# Mutations in an antibody Fv modelled against an archaeal DUF167 protein

The target was a DUF167 domain-containing protein from Archaea: MDIADYIIDDKVRIKVIPNSSRTELVDDNRLKLYLKAVPEKNKANMQIITFFKKKFNRKVLIKSGLKSREKVLLVIPQSKSI

The starting antibody Fv, numbered sequentially along each chain, was: VH: QVQLQQWGAGLLKPSETLSLTCAVYGVSVSSYIWYWIRQPPGKGLEWIGEITSSGSTDYNPSLKSRVTISVDTSKNQFSLKLSSVTAADTAVYYCARLDTPDDPTSVHFGMIWGQGTMVTVSS VL: DIQMTQSPSSLSASVGDRVTITCRASQSIFDQFNWYQQKPGKAPKLLIYAASSLESGVPSRFSGSGSGTDFTLTISSLQPEDFATYYCQQSLGEPFTFGQGTKLEIK

Predicted structure:
């Protein structure tokens, strides 16, 4: 998956599916982020942030949906090394 | 090293439009997310809004109808306009940028701030 | 919105003192938390990011600790230039929100 294809106006819209057997981003009619068991709802936000950094080398922050499964992520523009 | 220098008129009458400009040094204005933040006298900091590298804007809902943030890439500047000011808009206004640590594994952010502009709206 | 509550609102101390300032978030923000120093007539300056990481050029007498909801800024031996107002900020999500500030004054 090329995440750049899903970034519109520096944002990515996802639906979080908790309590999954795997952590995976899937395009199934829309972007769905499956997360392994999440004992506390607020812990999902850090898992999303670390997932995008680890998987795509992209820094994100939660633009909206801190307490919702429907989230908008603001993708920080990639800085060029120079 | 990134520097932000800001300017604009510091004394306004009610109903006028506040207009501030922030000049960006050290990086391209097109490469980052830029913020305006204000601090009323003796009070905390209030987010006004942002503009992204793509030109997408988002504003504090309490101010949204009166706020415009824009970028001038030829001058490496971004600006704030706040229309129909009242005494409640008296504050120090700051431009700012997200600060990202050099650590390539970091997911954290801080902010780099301009020097501030005191704006007083007279009665 | 995530509310940030600082304590105390003001503090008097002498040069050489050890000073602590606390901040509480209304929900867990993990380590997505910053401390700023603001001197009169100047912009806030980033001191601590990621709850405990010192920004470049910040003296080692400053330290940050905490995670989740409770955070502390410590100055181990207060210097004359440290008399300022200190702000906490959450950086987990927008809108970014700040504490109301702690004014540190000379005794």
């Amino acid at each position: 998956m090329d995440i750049a294809d899903y970034i519109i106006d520096d944002k990515v819209r996802i639906k979080v599916i908790p309590n999954s057997s795997r952590t995976e981003l899937v395009d199934d009619n829309r972007l769905k982020l499956y997360l392994k068991a999440v004992p506390e709802k607020n812990k999902a936000n850090m898992q999303i942030i670390t997932f995008f950094k680890k998987k795509f080398n992209r820094k994100v922050l939660i633009k909206s949906g801190l307490k919702s499964r429907e989230k908008v992520l603001l993708v920080i523009p990639q800085s060029k090394s120079i | 090293q990134v520097q932000l220098q800001q300017w604009g008129a510091g004394l306004l009458k009610p109903s006028e439009t506040l207009s501030l400009t922030c000049a960006v040094y050290g990086v391209s204005v097109s490469s980052y997310i830029w913020y305006w933040i204000r601090q009323p006298p003796g009070k905390g900091l209030e987010w006004i809004g942002e503009i992204t590298s793509s030109g997408s804007t988002d504003y504090n809902p309490s101010l949204k109808s009166r706020v415009t943030i824009s970028v001038d890439t030829s001058k490496n500047q971004f600006s704030l306009k706040l229309s129909s000011v009242t005494a409640a808009d008296t504050a120090v206004y700051y431009c700012a940028r997200l600060d990202t640590p050099d650590d390539p594994t970091s997911v954290h952010f801080g902010m780099i701030w301009g020097q501030g502009t005191m704006v007083t709206v007279s009665s | 919105d995530i509310q940030m509550t600082q304590s105390p609102s003001s503090l008097s101390a002498s040069v050489g003192d050890r000073v602590t300032i606390t901040c509480r978030a209304s929900q867990s923000i993990f380590d997505q938390f910053n401390w700023y120093q603001q001197k009169p007539g100047k912009a806030p300056k980033l001191l601590i990011y990621a709850a405990s990481s010192l920004e470049s050029g910040v003296p080692s007498r400053f330290s940050g600790s905490g995670s989740g909801t409770d955070f502390t800024l410590t100055i181990s031996s207060l210097q004359p230039e440290d008399f300022a107002t200190y702000y906490c900020q959450q950086s987990l999500g927008e809108p970014f929100t700040f504490g109301q500030g702690t004014k540190l004054e000379i005794k």

All structures and outcomes below came from computational predictions of the interface, not from measurements.

Candidate 1. Light-chain F30V, L92F and G93E were predicted to weaken binding greatly relative to the starting design, the first template. In that design, light-chain Phe30 lay against target Asn42, Lys43 and Met46, while light-chain Leu92 touched target Leu66 and shared a backbone hydrogen bond with target Ile62. The candidate could not be placed reliably on the target, so its contacts were unknown, and it was discarded.

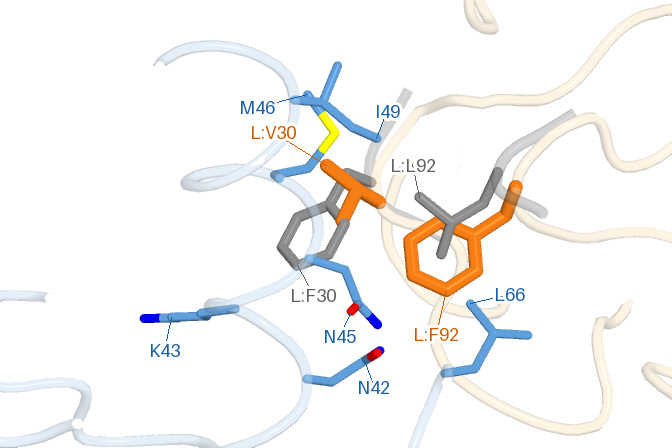
Light-chain L92F and F30V are overlaid on the template pose near target Asn42, Met46 and Leu66, with old side chains gray, new ones orange and target residues blue. These views use one predicted model apiece and draw its polar contacts as dashes; the discussion ignores those that don't recur across predictions.

Candidate 2. Under heavy-chain I33V and light-chain L92K, predicted binding was far worse. Heavy-chain Ile33 had rested on target Leu74 and Pro77, and light-chain Leu92 on target Leu66. Trimming one nonpolar contact and putting a charge into another may have been costly, but no dependable pose emerged to show this. The template was retained.

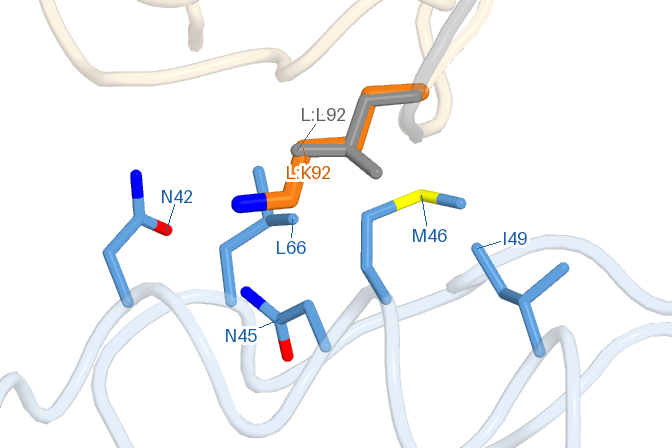
Light-chain L92K is overlaid on the template pose near target Met46, Ile49 and Leu66.

Candidate 3. With heavy-chain P101R and P104S and light-chain G93A, binding was expected to be better. Light-chain Ala93 settled against target Ile62 and Leu66, which glycine had only grazed. Neither new heavy-chain residue held a steady contact, and the backbone hydrogen bond from position 104 to target Lys53 disappeared. However, target Lys59 gained a hydrogen bond with heavy-chain Thr100 and a salt bridge with heavy-chain Asp102. Removing two prolines may have let CDR-H3 rearrange around this lysine. All three mutations entered the template.

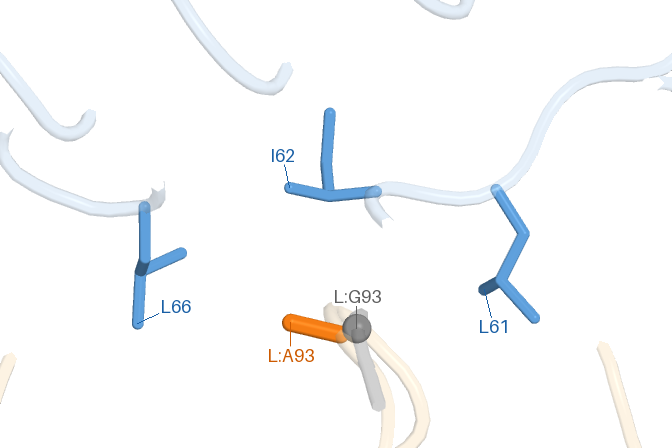
Light-chain G93A is shown with target Leu61, Ile62 and Leu66.

Candidate 4. Heavy-chain T100E and light-chain F30K appeared to leave computed affinity much lower, and were dropped. They replaced the threonine bonded to target Lys59 and the ring lying on target Asn42, Lys43 and Met46. A lysine facing target Lys43 could be repelled, although the binding geometry was too uncertain to confirm it.

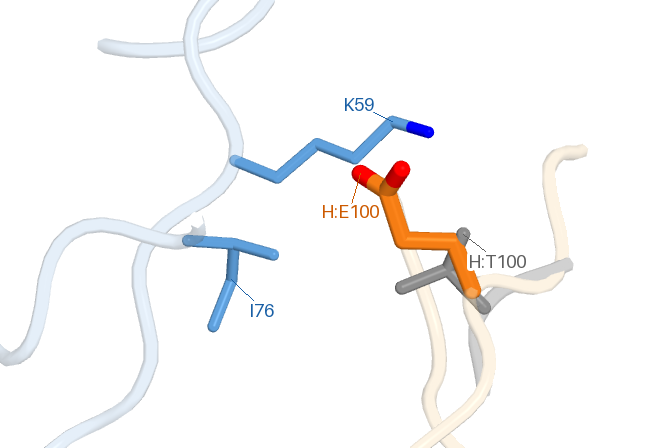
Heavy-chain T100E is overlaid on the template pose near target Lys59 and Ile76.

Candidate 5. Next to the template, the light-chain L92Y and A93G variant was predicted to bind worse. Light-chain Tyr92 kept the contact with target Leu66, reached target Met46, and formed hydrogen bonds to target Asn45 and the Asn42 backbone. The restored glycine, however, gave up most of the packing against target Ile62 and Leu66. The new polar bonds apparently did not offset the costs, and the template stood.

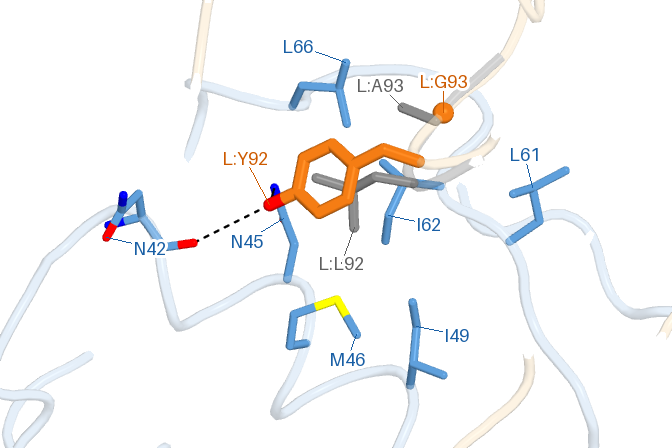
Light-chain L92Y and A93G are shown with target Asn42, Asn45, Ile62 and Leu66.

Candidate 6. Heavy-chain S53M and light-chain S91G strengthened modelled binding. Heavy-chain position 53 exchanged a hydrogen bond to target Asp10 for packing against target Asp10 and Pro77, a span that plausibly suits the long, flexible methionine. Heavy-chain Ile33 lost its own contact with that proline. Light-chain position 91 only brushed target Leu61 before and after, so its share was unclear. Both mutations were carried forward.

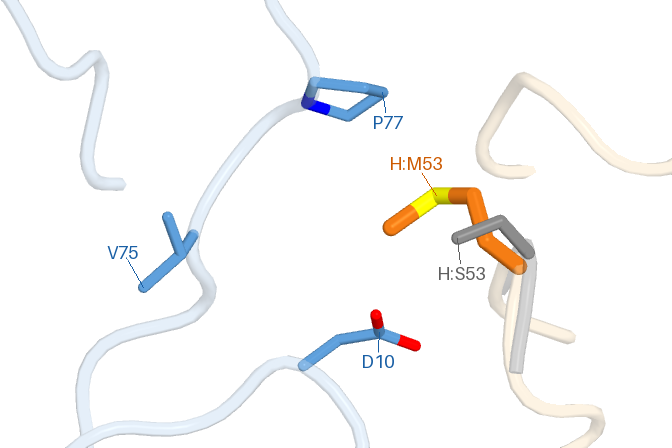
Heavy-chain S53M is shown with target Asp10, Val75 and Pro77.

Candidate 7. With heavy-chain S31V and light-chain L92F, binding was expected to be far poorer. Heavy-chain position 31 remained marginal to target Pro77, while light-chain Phe92 touched target Ile49 as well as Leu66. Elsewhere, heavy-chain Thr100 and Val107 let go of target Lys59, which gained only a backbone hydrogen bond with heavy-chain Ser106. A looser hold on that lysine may explain the decline. Neither mutation was kept.

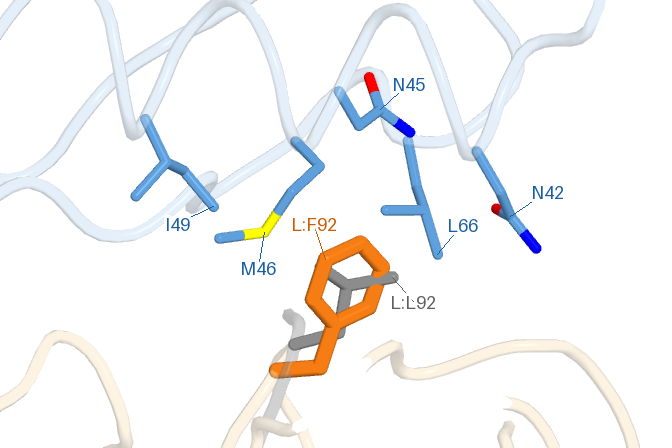
Light-chain L92F is shown with target Met46, Ile49 and Leu66.

Candidate 8. Light-chain D31F and G91L seemed to leave predicted affinity much lower, and were set aside. Light-chain position 31 scarcely reached target Met46 with either side chain, and light-chain Leu91 lost glycine's faint contact with target Leu61. These small changes did not explain so large a decline.

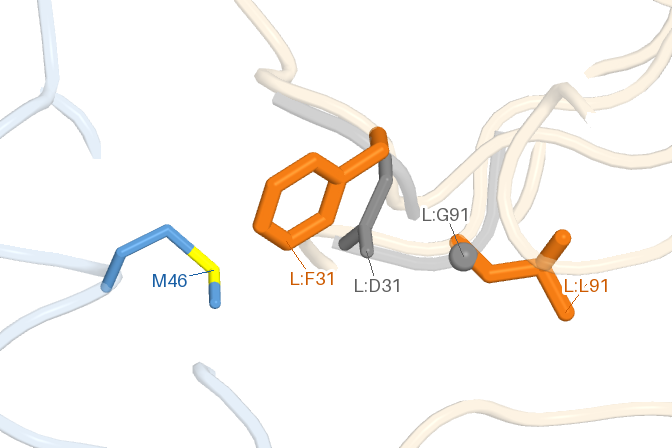
Light-chain D31F and G91L are shown with target Met46.

Candidate 9. Compared with the template, the heavy-chain Y32W and E50Y variant was computed to bind far worse. Heavy-chain position 32 stayed peripheral. Heavy-chain Tyr50 leaned on target Leu74 but could not replace glutamate's salt bridge to target Lys63, and the bridge from light-chain Glu94 to that lysine also vanished. Depriving it of two acidic partners was a likely cause. The template was unchanged.

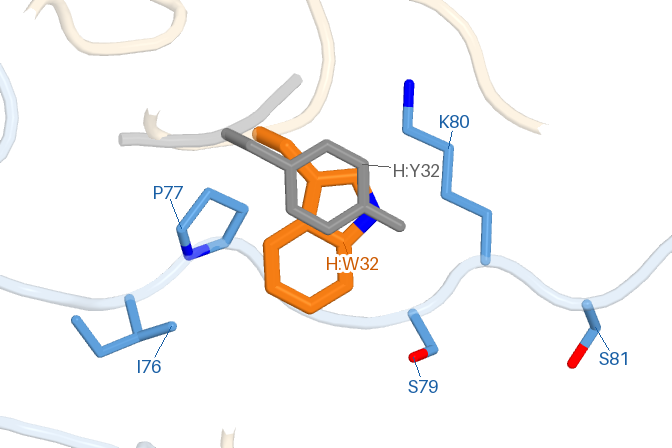
Heavy-chain Y32W is shown with target Pro77, Ser79 and Lys80.

Candidate 10. Heavy-chain S54M and S56Q with light-chain D31W sharply weakened predicted binding. Heavy-chain Ser54 had touched target Asp9 and hydrogen-bonded to target Asp10, while heavy-chain Ser56 had bonded to target Lys11. Longer side chains may not fit this close polar network, but the candidate had no trustworthy pose to examine. It was not adopted.

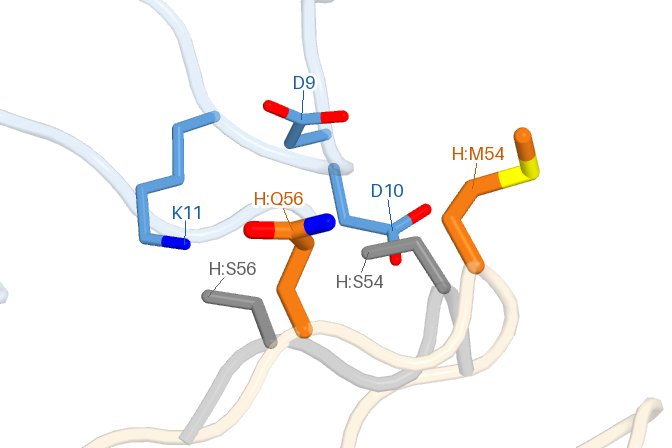
Heavy-chain S54M and S56Q are shown with target Asp9, Asp10 and Lys11.

Candidate 11. Under light-chain F30Y and A93R, modelled binding was far worse, and the template stayed. The mutations added a hydroxyl to the ring facing target Asn42, Lys43 and Met46, and put a long, charged side chain where alanine had met target Ile62. Either could have disturbed the packing, but the new contacts could not be reliably modelled.

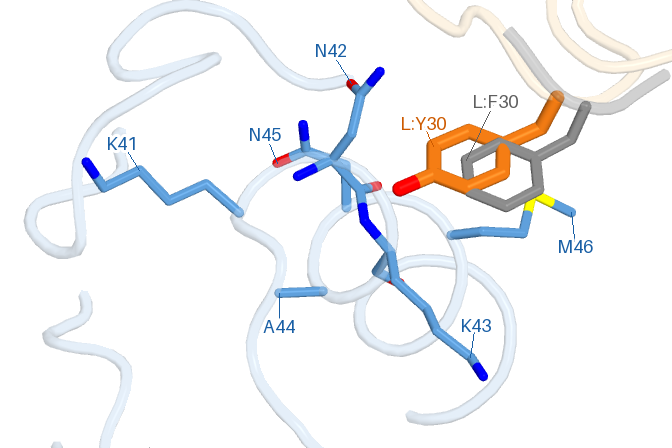
Light-chain F30Y is overlaid on the template pose near target Asn42, Lys43 and Met46.

Candidate 12. With heavy-chain Y32G and light-chain L92Y, binding was expected to be much poorer. Heavy-chain position 32 made only glancing contact in either form. Light-chain Tyr92 again hydrogen-bonded to target Asn42 and Asn45, but light-chain Ala93 parted from target Ile62 and light-chain Gln27 from target Leu66. The ring, bulkier than leucine, may have displaced its neighbours. Both mutations were dropped.

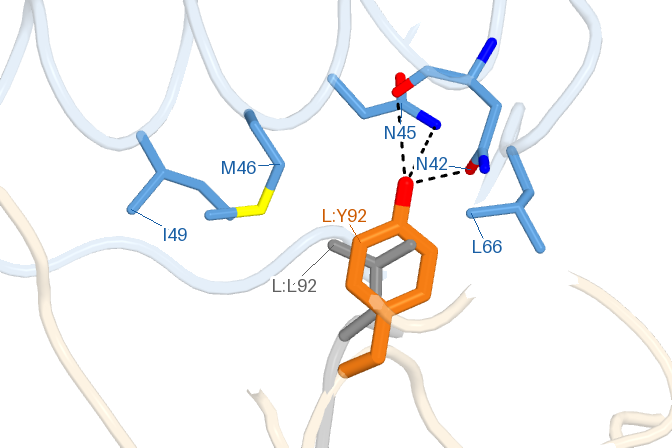
Light-chain L92Y is shown with target Asn42, Asn45, Met46 and Leu66.

Candidate 13. Heavy-chain T105S and light-chain Q27Y appeared to leave computed affinity higher. Heavy-chain Ser105 made a backbone hydrogen bond to target Thr50, which threonine had hardly reached. Light-chain Tyr27 gave up glutamine's hydrogen bond to target Asn42 but spread across target Asn42, Leu66 and Lys67. A broad ring can cover both a leucine and the aliphatic stem of a lysine, though either mutation may have supplied the gain. Both joined the template.

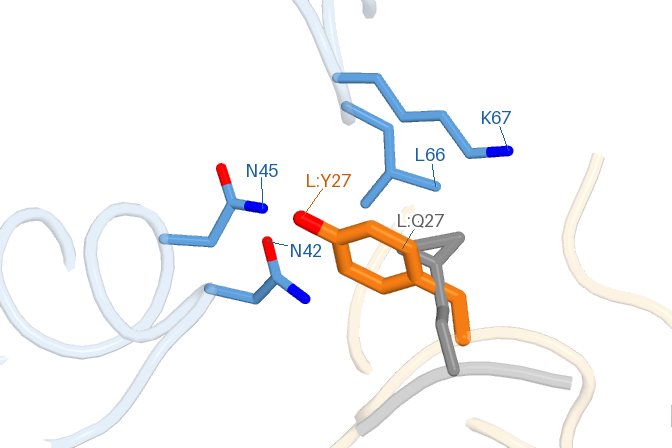
Light-chain Q27Y is shown with target Asn42, Leu66 and Lys67.

Candidate 14. Next to the template, the variant with heavy-chain D99N and light-chain A93V was predicted to bind about equally well. Heavy-chain position 99 had no stable target contact either way. Light-chain Val93 touched target Leu66 in addition to Ile62, but light-chain Leu92 lost that leucine, and heavy-chain Asp102 lost its salt bridge to target Lys59. Gains and losses seemingly cancelled, and the template was retained.

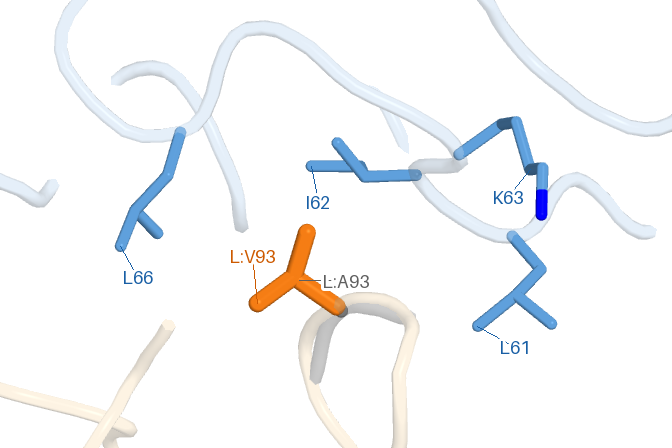
Light-chain A93V is shown with target Ile62, Lys63 and Leu66.

Candidate 15. Heavy-chain R101P and S106T greatly weakened computed binding. The restored proline made a backbone hydrogen bond to target Lys59 that arginine had lacked, while heavy-chain Thr106 lost serine's slight contact with target Met46 and Lys53. The salt bridge from heavy-chain Asp102 to target Lys53 also broke, suggesting a less suitable CDR-H3 shape. Neither mutation was kept.

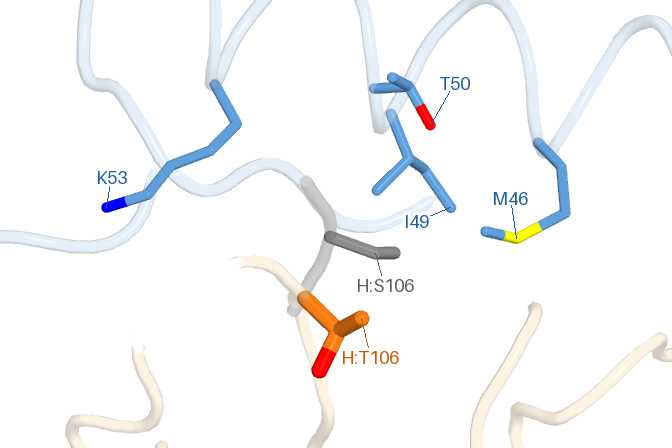
Heavy-chain S106T is shown with target Met46, Thr50 and Lys53.

Candidate 16. Under heavy-chain F109L and light-chain Y27Q, predicted binding was far worse. Heavy-chain Leu109 still met target Leu61 but exchanged target Val60 for Ile76. Light-chain Gln27 kept only target Leu66 from the patch that tyrosine had covered, and light-chain Leu92 lost contact with that leucine. Removing either aromatic ring could have been responsible, and the candidate was discarded.

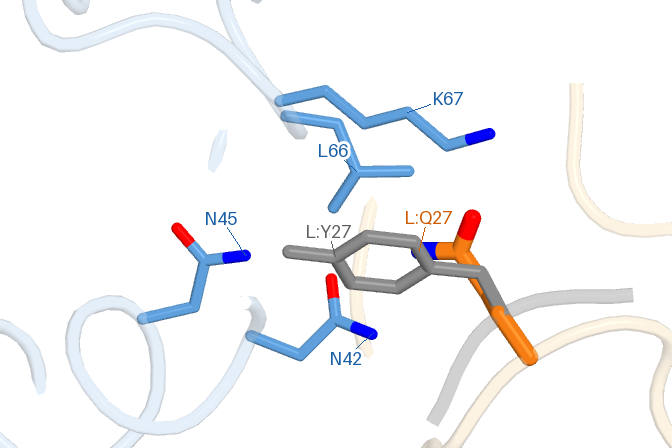
Light-chain Y27Q is shown with target Asn42, Leu66 and Lys67.

The best design overall was candidate 13, which had a confidently modelled interface and was predicted to bind far better than the start. It carried heavy-chain S53M, P101R, P104S and T105S and light-chain Q27Y, S91G and G93A: VH: QVQLQQWGAGLLKPSETLSLTCAVYGVSVSSYIWYWIRQPPGKGLEWIGEITMSGSTDYNPSLKSRVTISVDTSKNQFSLKLSSVTAADTAVYYCARLDTRDDSSSVHFGMIWGQGTMVTVSS VL: DIQMTQSPSSLSASVGDRVTITCRASYSIFDQFNWYQQKPGKAPKLLIYAASSLESGVPSRFSGSGSGTDFTLTISSLQPEDFATYYCQQGLAEPFTFGQGTKLEIK

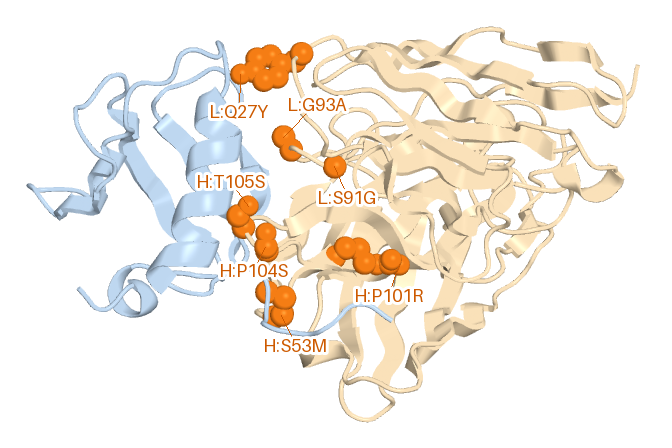
The final complex is shown with the target pale blue, the binder pale orange and the side chains that differ from the start as orange spheres.

Because mutations were never tested singly, preferences at individual positions remained inferences. The predictions favored acidic partners for the target's lysines: heavy-chain Glu50 and Asp58 and light-chain Glu94 for Lys63, and heavy-chain Asp102 for Lys53 and Lys59. They also favored a CDR-H3 with Thr100 and without proline at 101 or 104, and small hydrogen-bonding serines at heavy-chain 54 and 56 against target Asp10 and Lys11.

For packing, they favored aromatic rings at light-chain Tyr27 over target Leu66 and Lys67, light-chain Phe30 over target Lys43 and Met46, and heavy-chain Phe109 over target Val60 and Leu61. Aliphatic side chains completed the interface, with heavy-chain Ile33 on target Leu74, heavy-chain Met53 on target Pro77, light-chain Leu92 on target Leu66, and alanine or valine at light-chain 93 on target Ile62. The predictions disfavored designs that put a charge at light-chain 92 or 93, a ring at light-chain 31 or 92, or leucine at light-chain 91, as well as those that replaced light-chain Phe30 or removed salt bridges to target Lys63.